What marks this site out? It is the target's only tryptophan, a broad aromatic surface on a helix that can also take part in hydrogen bonds. Around it run other helical residues, mostly nonpolar, with some polar and charged ones among them. The target is a WXG100 family type VII secretion target from Mycobacteroides, and the sequence used may be one domain of it. The binder is a 65-residue minibinder.

Target sequence: MTERKYNLGEMGEFISYLTKQETALKDAAQQVKKAAEGILSEYTGKGADAFRDTQQQWQQAFEKHVESLGTMRKRITIARDNYQKAETANSQMHS

Starting binder sequence: MSERLSKSMMKYLKRLKKKAFKQYIEVVRELIEYLEKKGNSEENEENREEFEKEMKDMEKLVEEL

This is the structural model for those sequences.
Amino acid sequence: MTERKYNLGEMGEFISYLTKQETALKDAAQQVKKAAEGILSEYTGKGADAFRDTQQQWQQAFEKHVESLGTMRKRITIARDNYQKAETANSQMHS
Amino acid sequence: MSERLSKSMMKYLKRLKKKAFKQYIEVVRELIEYLEKKGNSEENEENREEFEKEMKDMEKLVEEL
Repeated sequence: MTERKYNLGEMGEFISYLTKQETALKDAAQQVKKAAEGILSEYTGKGADAFRDTQQQWQQAFEKHVESLGTMRKRITIARDNYQKAETANSQMHS
Repeated sequence: MSERLSKSMMKYLKRLKKKAFKQYIEVVRELIEYLEKKGNSEENEENREEFEKEMKDMEKLVEEL
């Protein structure tokens, strides 16, 4: 019975999933930005300035959360690379 | 030009924001499950707790839309 805390295939699949989702989340944030810009093309005055500031804050907060996912993806990638190096070193010990 | 806010465009904006939040929450849920499968290392536990808090904060923001 072998207990394994890592599986290089599973790690690679999850890294790919996070990469795809980060791209999709960035696209979603851009869609929100474009919708807000559309509103501001027809909406002016002091109320529009307040709306613009609020939307900027939303955009920054959401993008920061997506950035946190990217940081975690990089940590998982480093872990996978280290396991892969260990597997390669073990293979080469037979030569 | 108008000093009035378009109600239909605001409804669309809120829908886009809600969709973005729900998508983020789903991804964080998958990340938490991944970290739980990797065991109880101190680093994984800290990462999991951080994202559980982020998920709860975002769930609250979705409810406020």

How does the starting binder meet this site? Its long helix 1 does most of the work. Binder Phe21 packs against target Trp58 and Phe62, binder Lys17 hydrogen-bonds to target Gln55, and binder Leu13 sits among target Val32, Ala36, Ile39 and Phe51. Helix 2 adds contacts such as binder Phe51 on target Ser68, Leu69 and Met72.

Is any of this measured? No. Structures and rankings alike come from computer prediction, and no binding experiment stands behind them. Each design below is compared with the reference, the best-ranked design so far.

## Design 1: positions 9, 16 and 21

What happens when helix 1 takes the substitutions M9I, L16F and F21Y together?

Result: The design ranks better and becomes the reference. Ile9 keeps the contact with target Ile39. Phe16 still packs on Val32 and gains Ala35, but gives up Gln31. Tyr21 stays on Trp58 and Phe62 and adds a hydrogen bond to Trp58, which phenylalanine's side chain cannot make. That bond may help, though the three substitutions are not separated. Some contacts of binder Ser2 and Leu5 near the target's residues 42 to 44 disappear.

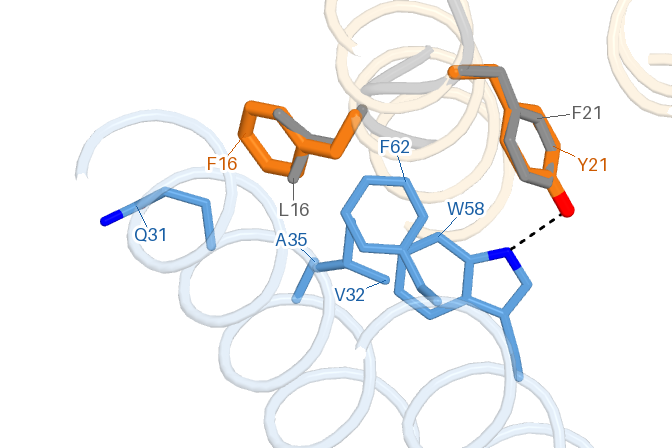
Close-up of L16F and F21Y near target Gln31, Val32, Ala35, Trp58 and Phe62, with the old side chains gray, the new ones orange and the target's residues blue. These views use one predicted model apiece and draw its polar contacts as dashes; the text goes by what most predictions agree on, which may be fewer bonds.

## Design 2: positions 20, 23 and 24

Can helix 1 carry A20G, Q23L and Y24F?

Result: It ranks about level, so the reference stays. Ala20 packs on target Trp58 and Phe62; Gly20, with no side chain beyond hydrogen, makes only marginal contact. Leu23 loses glutamine's hydrogen bond to target Gln21 but reaches Ala24 as well as Leu25. Phe24 keeps Leu25, His65 and Leu69 and loses Phe62. Gains and losses may offset one another here.

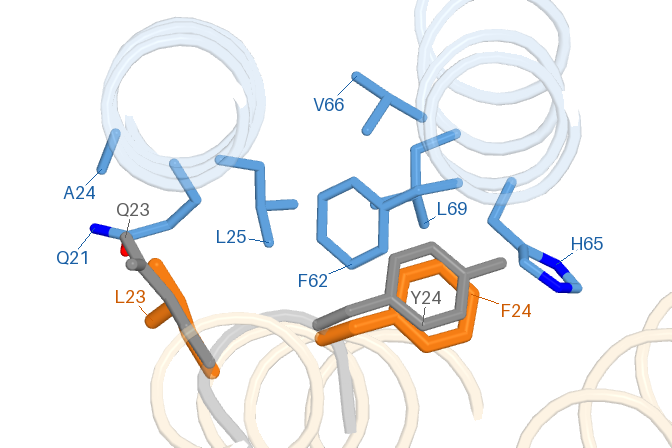
Close-up of Y24F and Q23L beside target Gln21, Ala24, Leu25, Phe62, His65, Val66 and Leu69.

## Design 3: positions 10, 17 and 37

How does the reference respond to M10F, K17L and K37R?

Result: It ranks far worse, and the reference stays. Arg37 keeps the salt bridge to target Glu10. Phe10 holds target Phe51 but loses Ile39. Leu17 retains Trp58, yet loses Val32 and the hydrogen bond to Gln55, which a leucine side chain cannot form. That lost polar contact is a plausible part of the drop, but M10F is not ruled out.

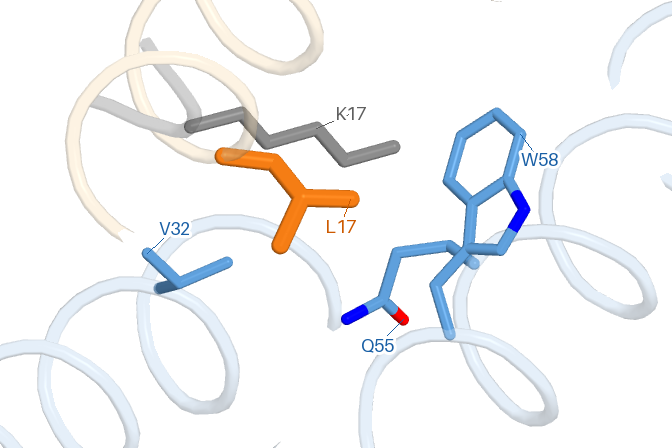
Close-up of K17L near target Val32, Gln55 and Trp58.

## Design 4: positions 20 and 34

Is there room for methionine at both sites, through A20M and Y34M?

Result: The design ranks far worse and is not carried forward. Met20 touches more of the target than Ala20 does, adding Ala28 and Ala29 to Trp58 and Phe62. Met34 keeps Phe14, loses Ile76, and gains a contact with Tyr6 plus a hydrogen bond from its backbone to that residue. Meanwhile binder Leu13 loses Ala36, Ile39 and Phe51. Perhaps the bulkier residue at 20 disturbs the helix's fit, though Y34M could contribute.

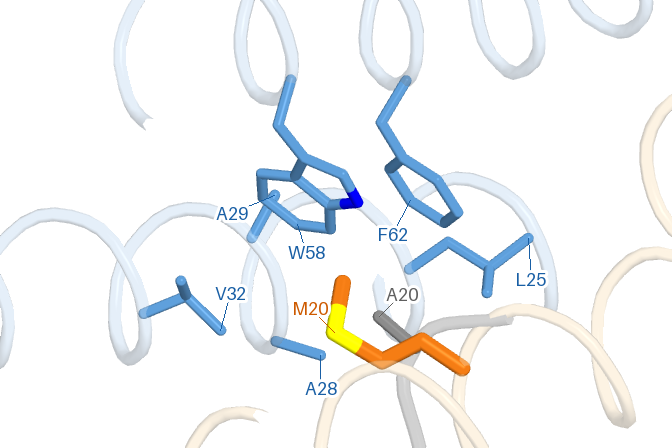
Close-up of A20M near target Leu25, Ala28, Ala29, Val32, Trp58 and Phe62.

## Design 5: positions 23 and 51

What do Q23M on helix 1 and F51Y on helix 2 change?

Result: Very little, as the design ranks about level and the reference stays. Met23 trades the hydrogen bond to target Gln21 for packing on Ala24, Leu25 and Ala28. Tyr51 stays on Leu69 and Met72, and its side chain hydrogen-bonds to the backbone of Ser68. Both sites seem to accept a mix of nonpolar and polar contact.

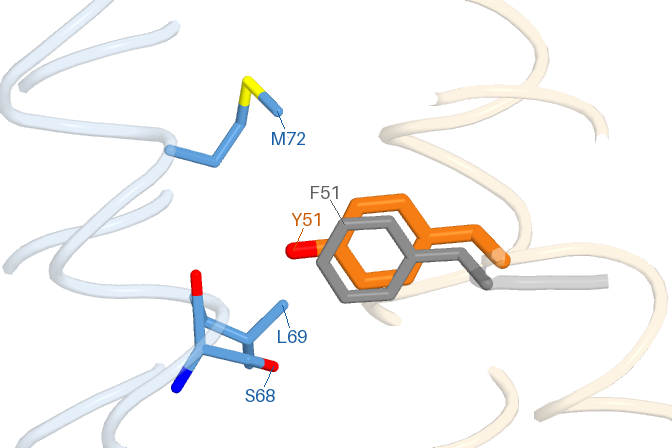
Close-up of F51Y beside target Ser68, Leu69 and Met72.

## Design 6: positions 9 and 23

Where does the pair I9P and Q23L leave the binder?

Result: This one ranks better and becomes the reference. Pro9 packs on target Ile39, just as Ile9 does. Leu23 gives up the hydrogen bond to Gln21 and packs on Ala24 and Leu25, a nonpolar match that may suit this patch. The contacts do not show which substitution matters more, and Q23L brings no gain in design 2, where it has different partners.

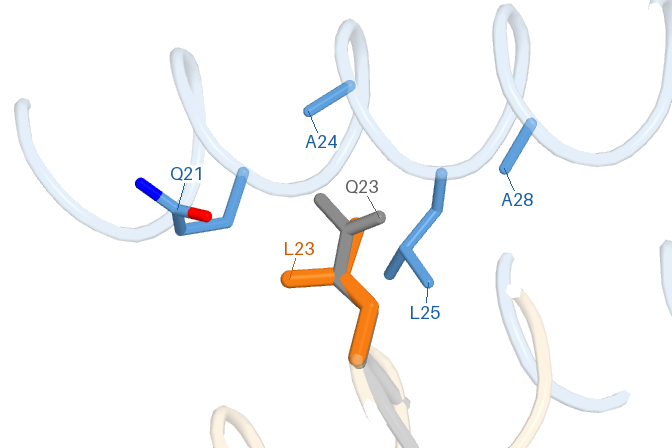
Close-up of Q23L beside target Gln21, Ala24, Leu25 and Ala28.

## Design 7: positions 30 and 45

Does charge matter at these two sites, tested by E30R and E45Q?

Result: Not visibly: the design ranks about level and the reference stays. Arg30 packs on target Tyr17 as Glu30 does, despite the reversed charge. Residue 45 has no steady target contact either way. Elsewhere, Lys38 loses its salt bridge to Glu10 and binder Phe51 loses Leu69, with no clear cost in rank.

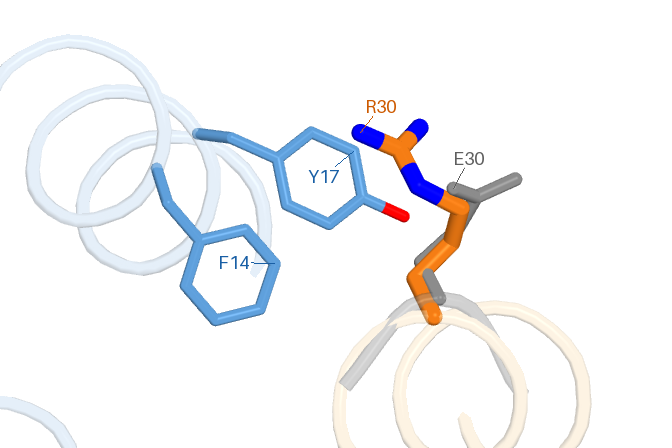
Close-up of E30R near target Phe14 and Tyr17.

## Design 8: positions 23, 47 and 51

What follows from L23T, N47W and F51Q?

Result: The design ranks worse, and the reference stays. Thr23 keeps Leu25 but loses Ala24. Trp47 swaps the hydrogen bond to Arg75 for one to Ser68 and packs on Leu69 and Met72. Gln51 makes only slight contact with Ser68, where Phe51 covers Ser68, Leu69 and Met72. Less nonpolar contact at 23 and 51 may explain the drop, but the three changes remain tangled.

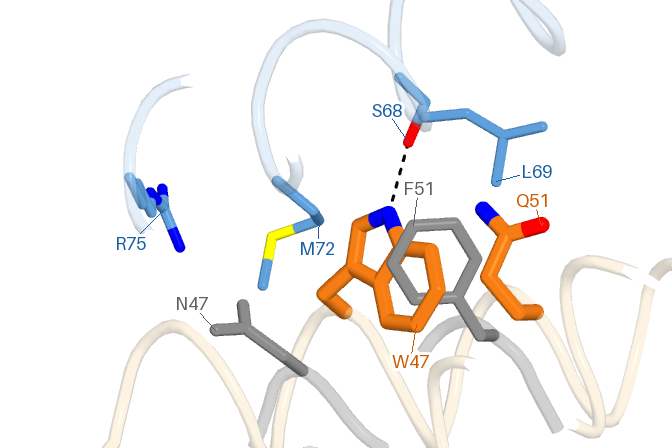
Close-up of N47W and F51Q near target Ser68, Leu69, Met72 and Arg75.

## Design 9: positions 13, 16 and 51

How do L13F, F16I and F51R fare together?

Result: They rank far worse, leaving the reference in place. Phe13 keeps all of leucine's contacts, from Val32 to Phe51, and adds Gln55. Ile16 loses Ala35, while Arg51 is left with faint contact to Ser68 and Met72. Extra bulk at 13 may strain a close fit, but the contact list alone does not settle the cause.

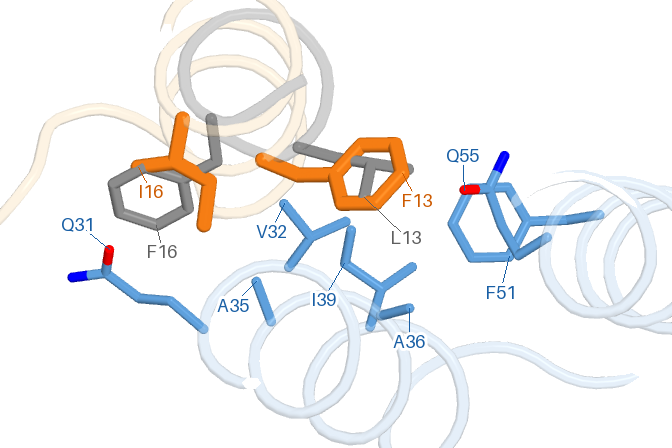
Close-up of L13F and F16I near target Gln31, Val32, Ala35, Ala36, Ile39, Phe51 and Gln55.

## Design 10: positions 9, 17 and 31

Can helix 1 absorb P9R, K17Q and L31Y?

Result: Yes, to the extent that it ranks about level; the reference stays. Arg9 still packs on Ile39 and forms a salt bridge with target Glu42. Gln17 preserves every contact of Lys17, including the hydrogen bond to Gln55, so the positive charge may not be essential there. Tyr31 stays on Phe14 and Met72.

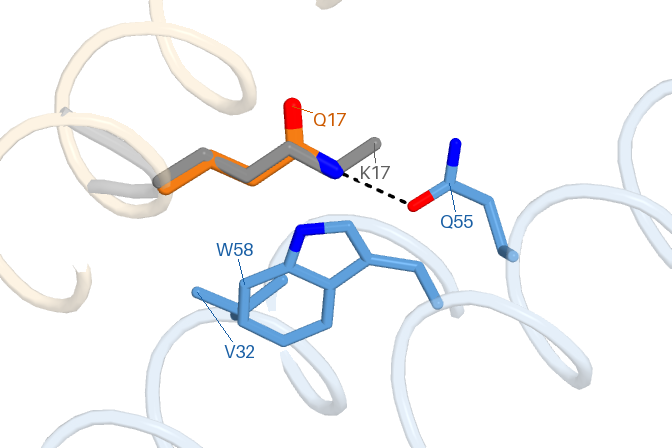
Close-up of K17Q near target Val32, Gln55 and Trp58.

## Design 11: positions 13, 17 and 43

What is the effect of L13I, K17L and E43Y?

Result: The design ranks worse, so the reference stays. Ile13 touches the same five target residues as Leu13. Leu17 packs on Val32 and Trp58 but again lacks the hydrogen bond to Gln55, a likely contributor. Tyr43 gains packing on Met72, which does not rescue the design.

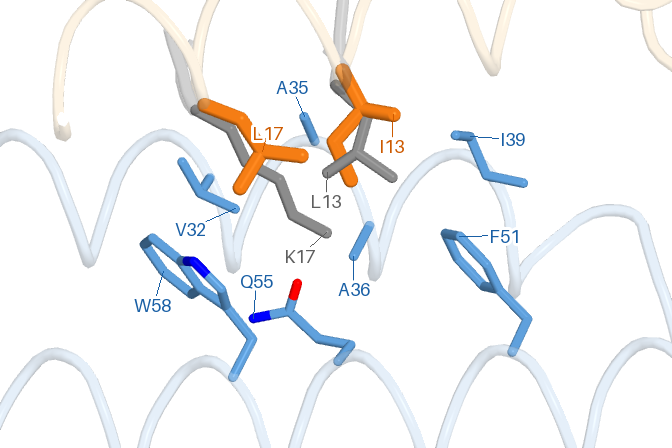
Close-up of L13I and K17L near target Val32, Ala35, Ala36, Ile39, Phe51, Gln55 and Trp58.

## Design 12: positions 16, 20 and 54

What becomes of F16Y, A20K and E54F?

Result: The design ranks far worse, and the reference stays. The prediction does not place this binder reliably, so its new contacts cannot be read. In the reference, Phe16 lies on Gln31, Val32 and Ala35, Ala20 on Trp58 and Phe62, and Glu54 on His65. A long, charged lysine beside two aromatic residues is one possible problem, not a proven one.

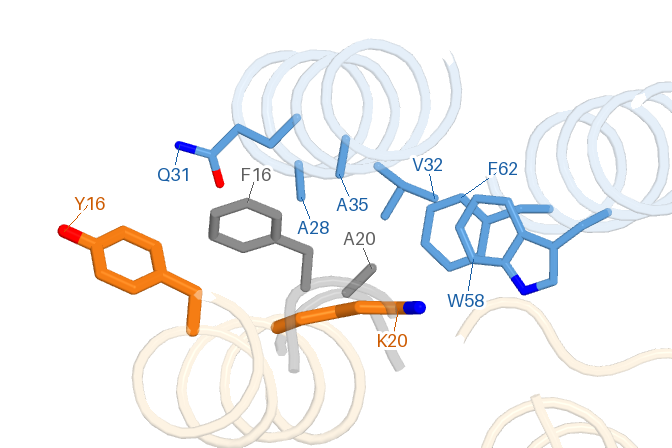
Close-up of F16Y and A20K, with the variant laid onto the earlier design's pose, near target Ala28, Gln31, Val32, Ala35, Trp58 and Phe62.

## Design 13: positions 16 and 40

How much depends on the side chains changed by F16A and N40D?

Result: Apparently little, since the design ranks about level; the reference stays. Ala16 keeps Val32 but loses Gln31 and Ala35. Residue 40, in the loop, has no steady target contact before or after. The large ring at 16 therefore seems dispensable in this setting.

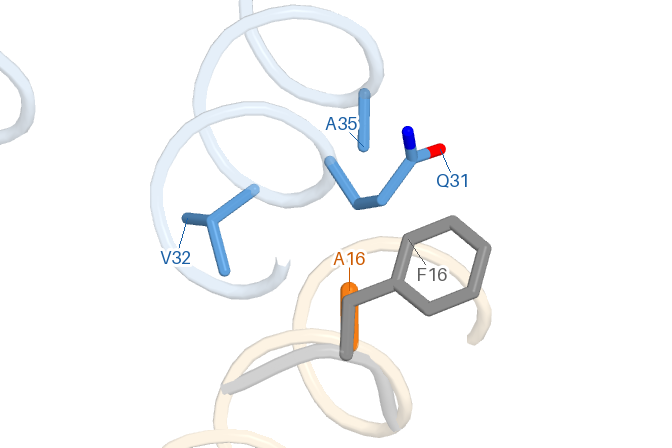
Close-up of F16A near target Gln31, Val32 and Ala35.

## Design 14: positions 47 and 51

Does helix 2 tolerate N47A with F51K?

Result: It ranks about level, and the reference stays. Ala47 packs on Met72 without the hydrogen bond to Arg75. Lys51 replaces phenylalanine's packing with a hydrogen bond to Ser68, and binder Glu54 gains one to His65. These polar contacts may offset the lost nonpolar ones.

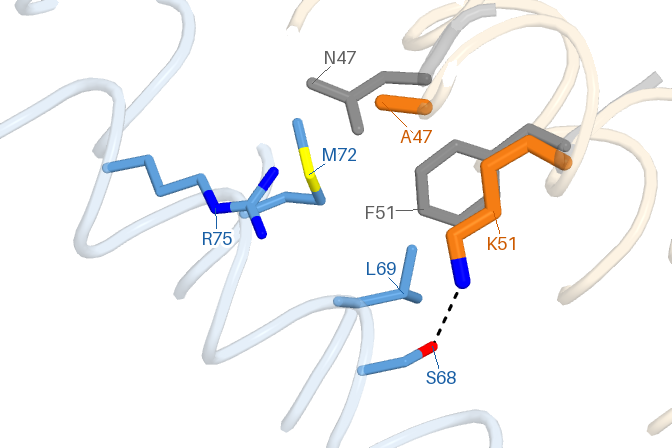
Close-up of F51K and N47A near target Ser68, Leu69, Met72 and Arg75.

## Design 15: positions 20 and 43

What do A20E and E43I do to the reference?

Result: The design ranks far worse and is set aside. Glu20 still packs on Trp58 and Phe62, and adds Ala28, while Ile43 gains Met72. Contact alone is evidently not enough: a negative charge in largely nonpolar surroundings may be costly at 20.

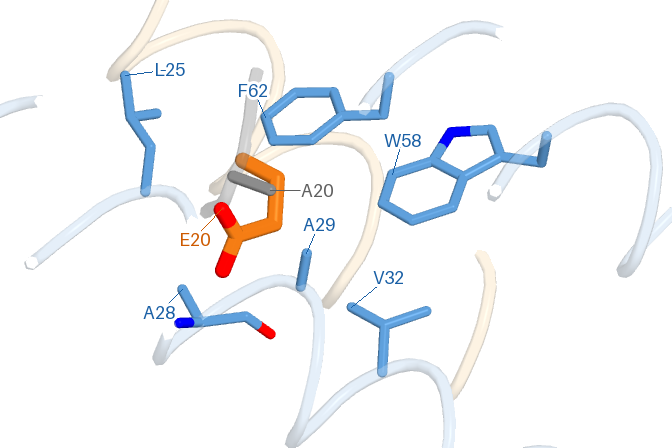
Close-up of A20E near target Leu25, Ala28, Ala29, Val32, Trp58 and Phe62.

## Design 16: positions 13 and 27

Can polar side chains enter helix 1 through L13K and V27N?

Result: Here the design ranks far worse, and the reference stays. Lys13 keeps only Phe51, losing Val32, Ala35, Ala36 and Ile39. Asn27 holds on to Gln21 and Leu69. The likeliest reason is the charged lysine in a nonpolar pocket, although V27N is not tested alone.

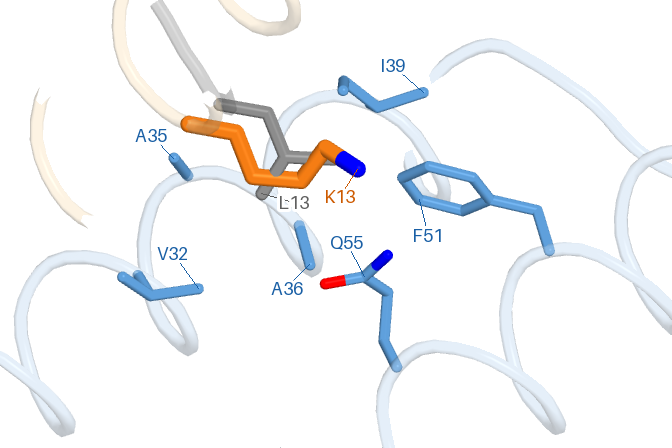
Close-up of L13K near target Val32, Ala35, Ala36, Ile39, Phe51 and Gln55.

## Design 17: positions 38, 43 and 54

What changes with K38R, E43D and E54D, which all keep their charge?

Result: Rank barely moves, and the reference stays. Arg38 makes glancing contact with several residues, including Lys5 and Tyr6, in place of the salt bridge to Glu10. Asp43 loses a marginal touch on Arg75, and Asp54 still packs on His65. That salt bridge does not look decisive.

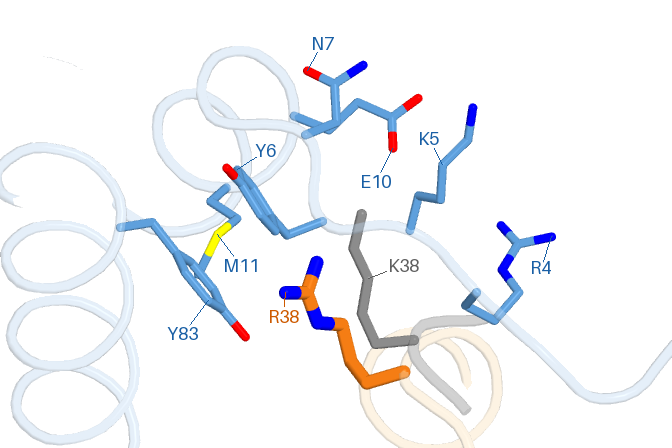
Close-up of K38R near target Arg4, Lys5, Tyr6, Asn7, Glu10, Met11 and Tyr83.

## The overall best

Which design finishes on top? It is the one from design 6, which differs from the start by M9P, L16F, F21Y and Q23L and ranks better than it.

Final binder sequence: MSERLSKSPMKYLKRFKKKAYKLYIEVVRELIEYLEKKGNSEENEENREEFEKEMKDMEKLVEEL

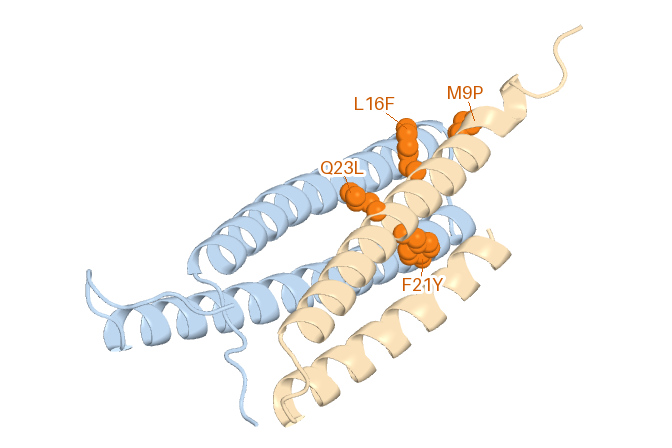
The whole final complex, with the target pale blue, the binder pale orange and the side chains that differ from the start shown as orange spheres.

## What this target wants

Which binder positions carry the interface? The predictions point most strongly to 13, 17 and 20 on helix 1. They favor leucine at 13, against target Val32, Ala35, Ala36, Ile39 and Phe51; designs with phenylalanine, isoleucine or lysine there all rank lower. At 20 they favor a small residue near Trp58 and Phe62: alanine serves, glycine is tolerated, and every design with methionine, lysine or glutamate falls far behind. At 17, lysine or glutamine can reach Gln55, while both designs with leucine do poorly. All these substitutions have partners, so the blame is probable rather than proven.

Where is there more freedom? Tyrosine at 21 suits Trp58 on paper, and leucine at 23 suits Ala24 and Leu25, though neither is isolated. Position 16 accepts phenylalanine or alanine, and 51 accepts phenylalanine, tyrosine or lysine.

What should a designer avoid? The predictions advise against bulk or charge at 20, charge at 13, and losing the polar group at 17. They also warn against counting contacts alone, since several designs gain contacts and still rank worse.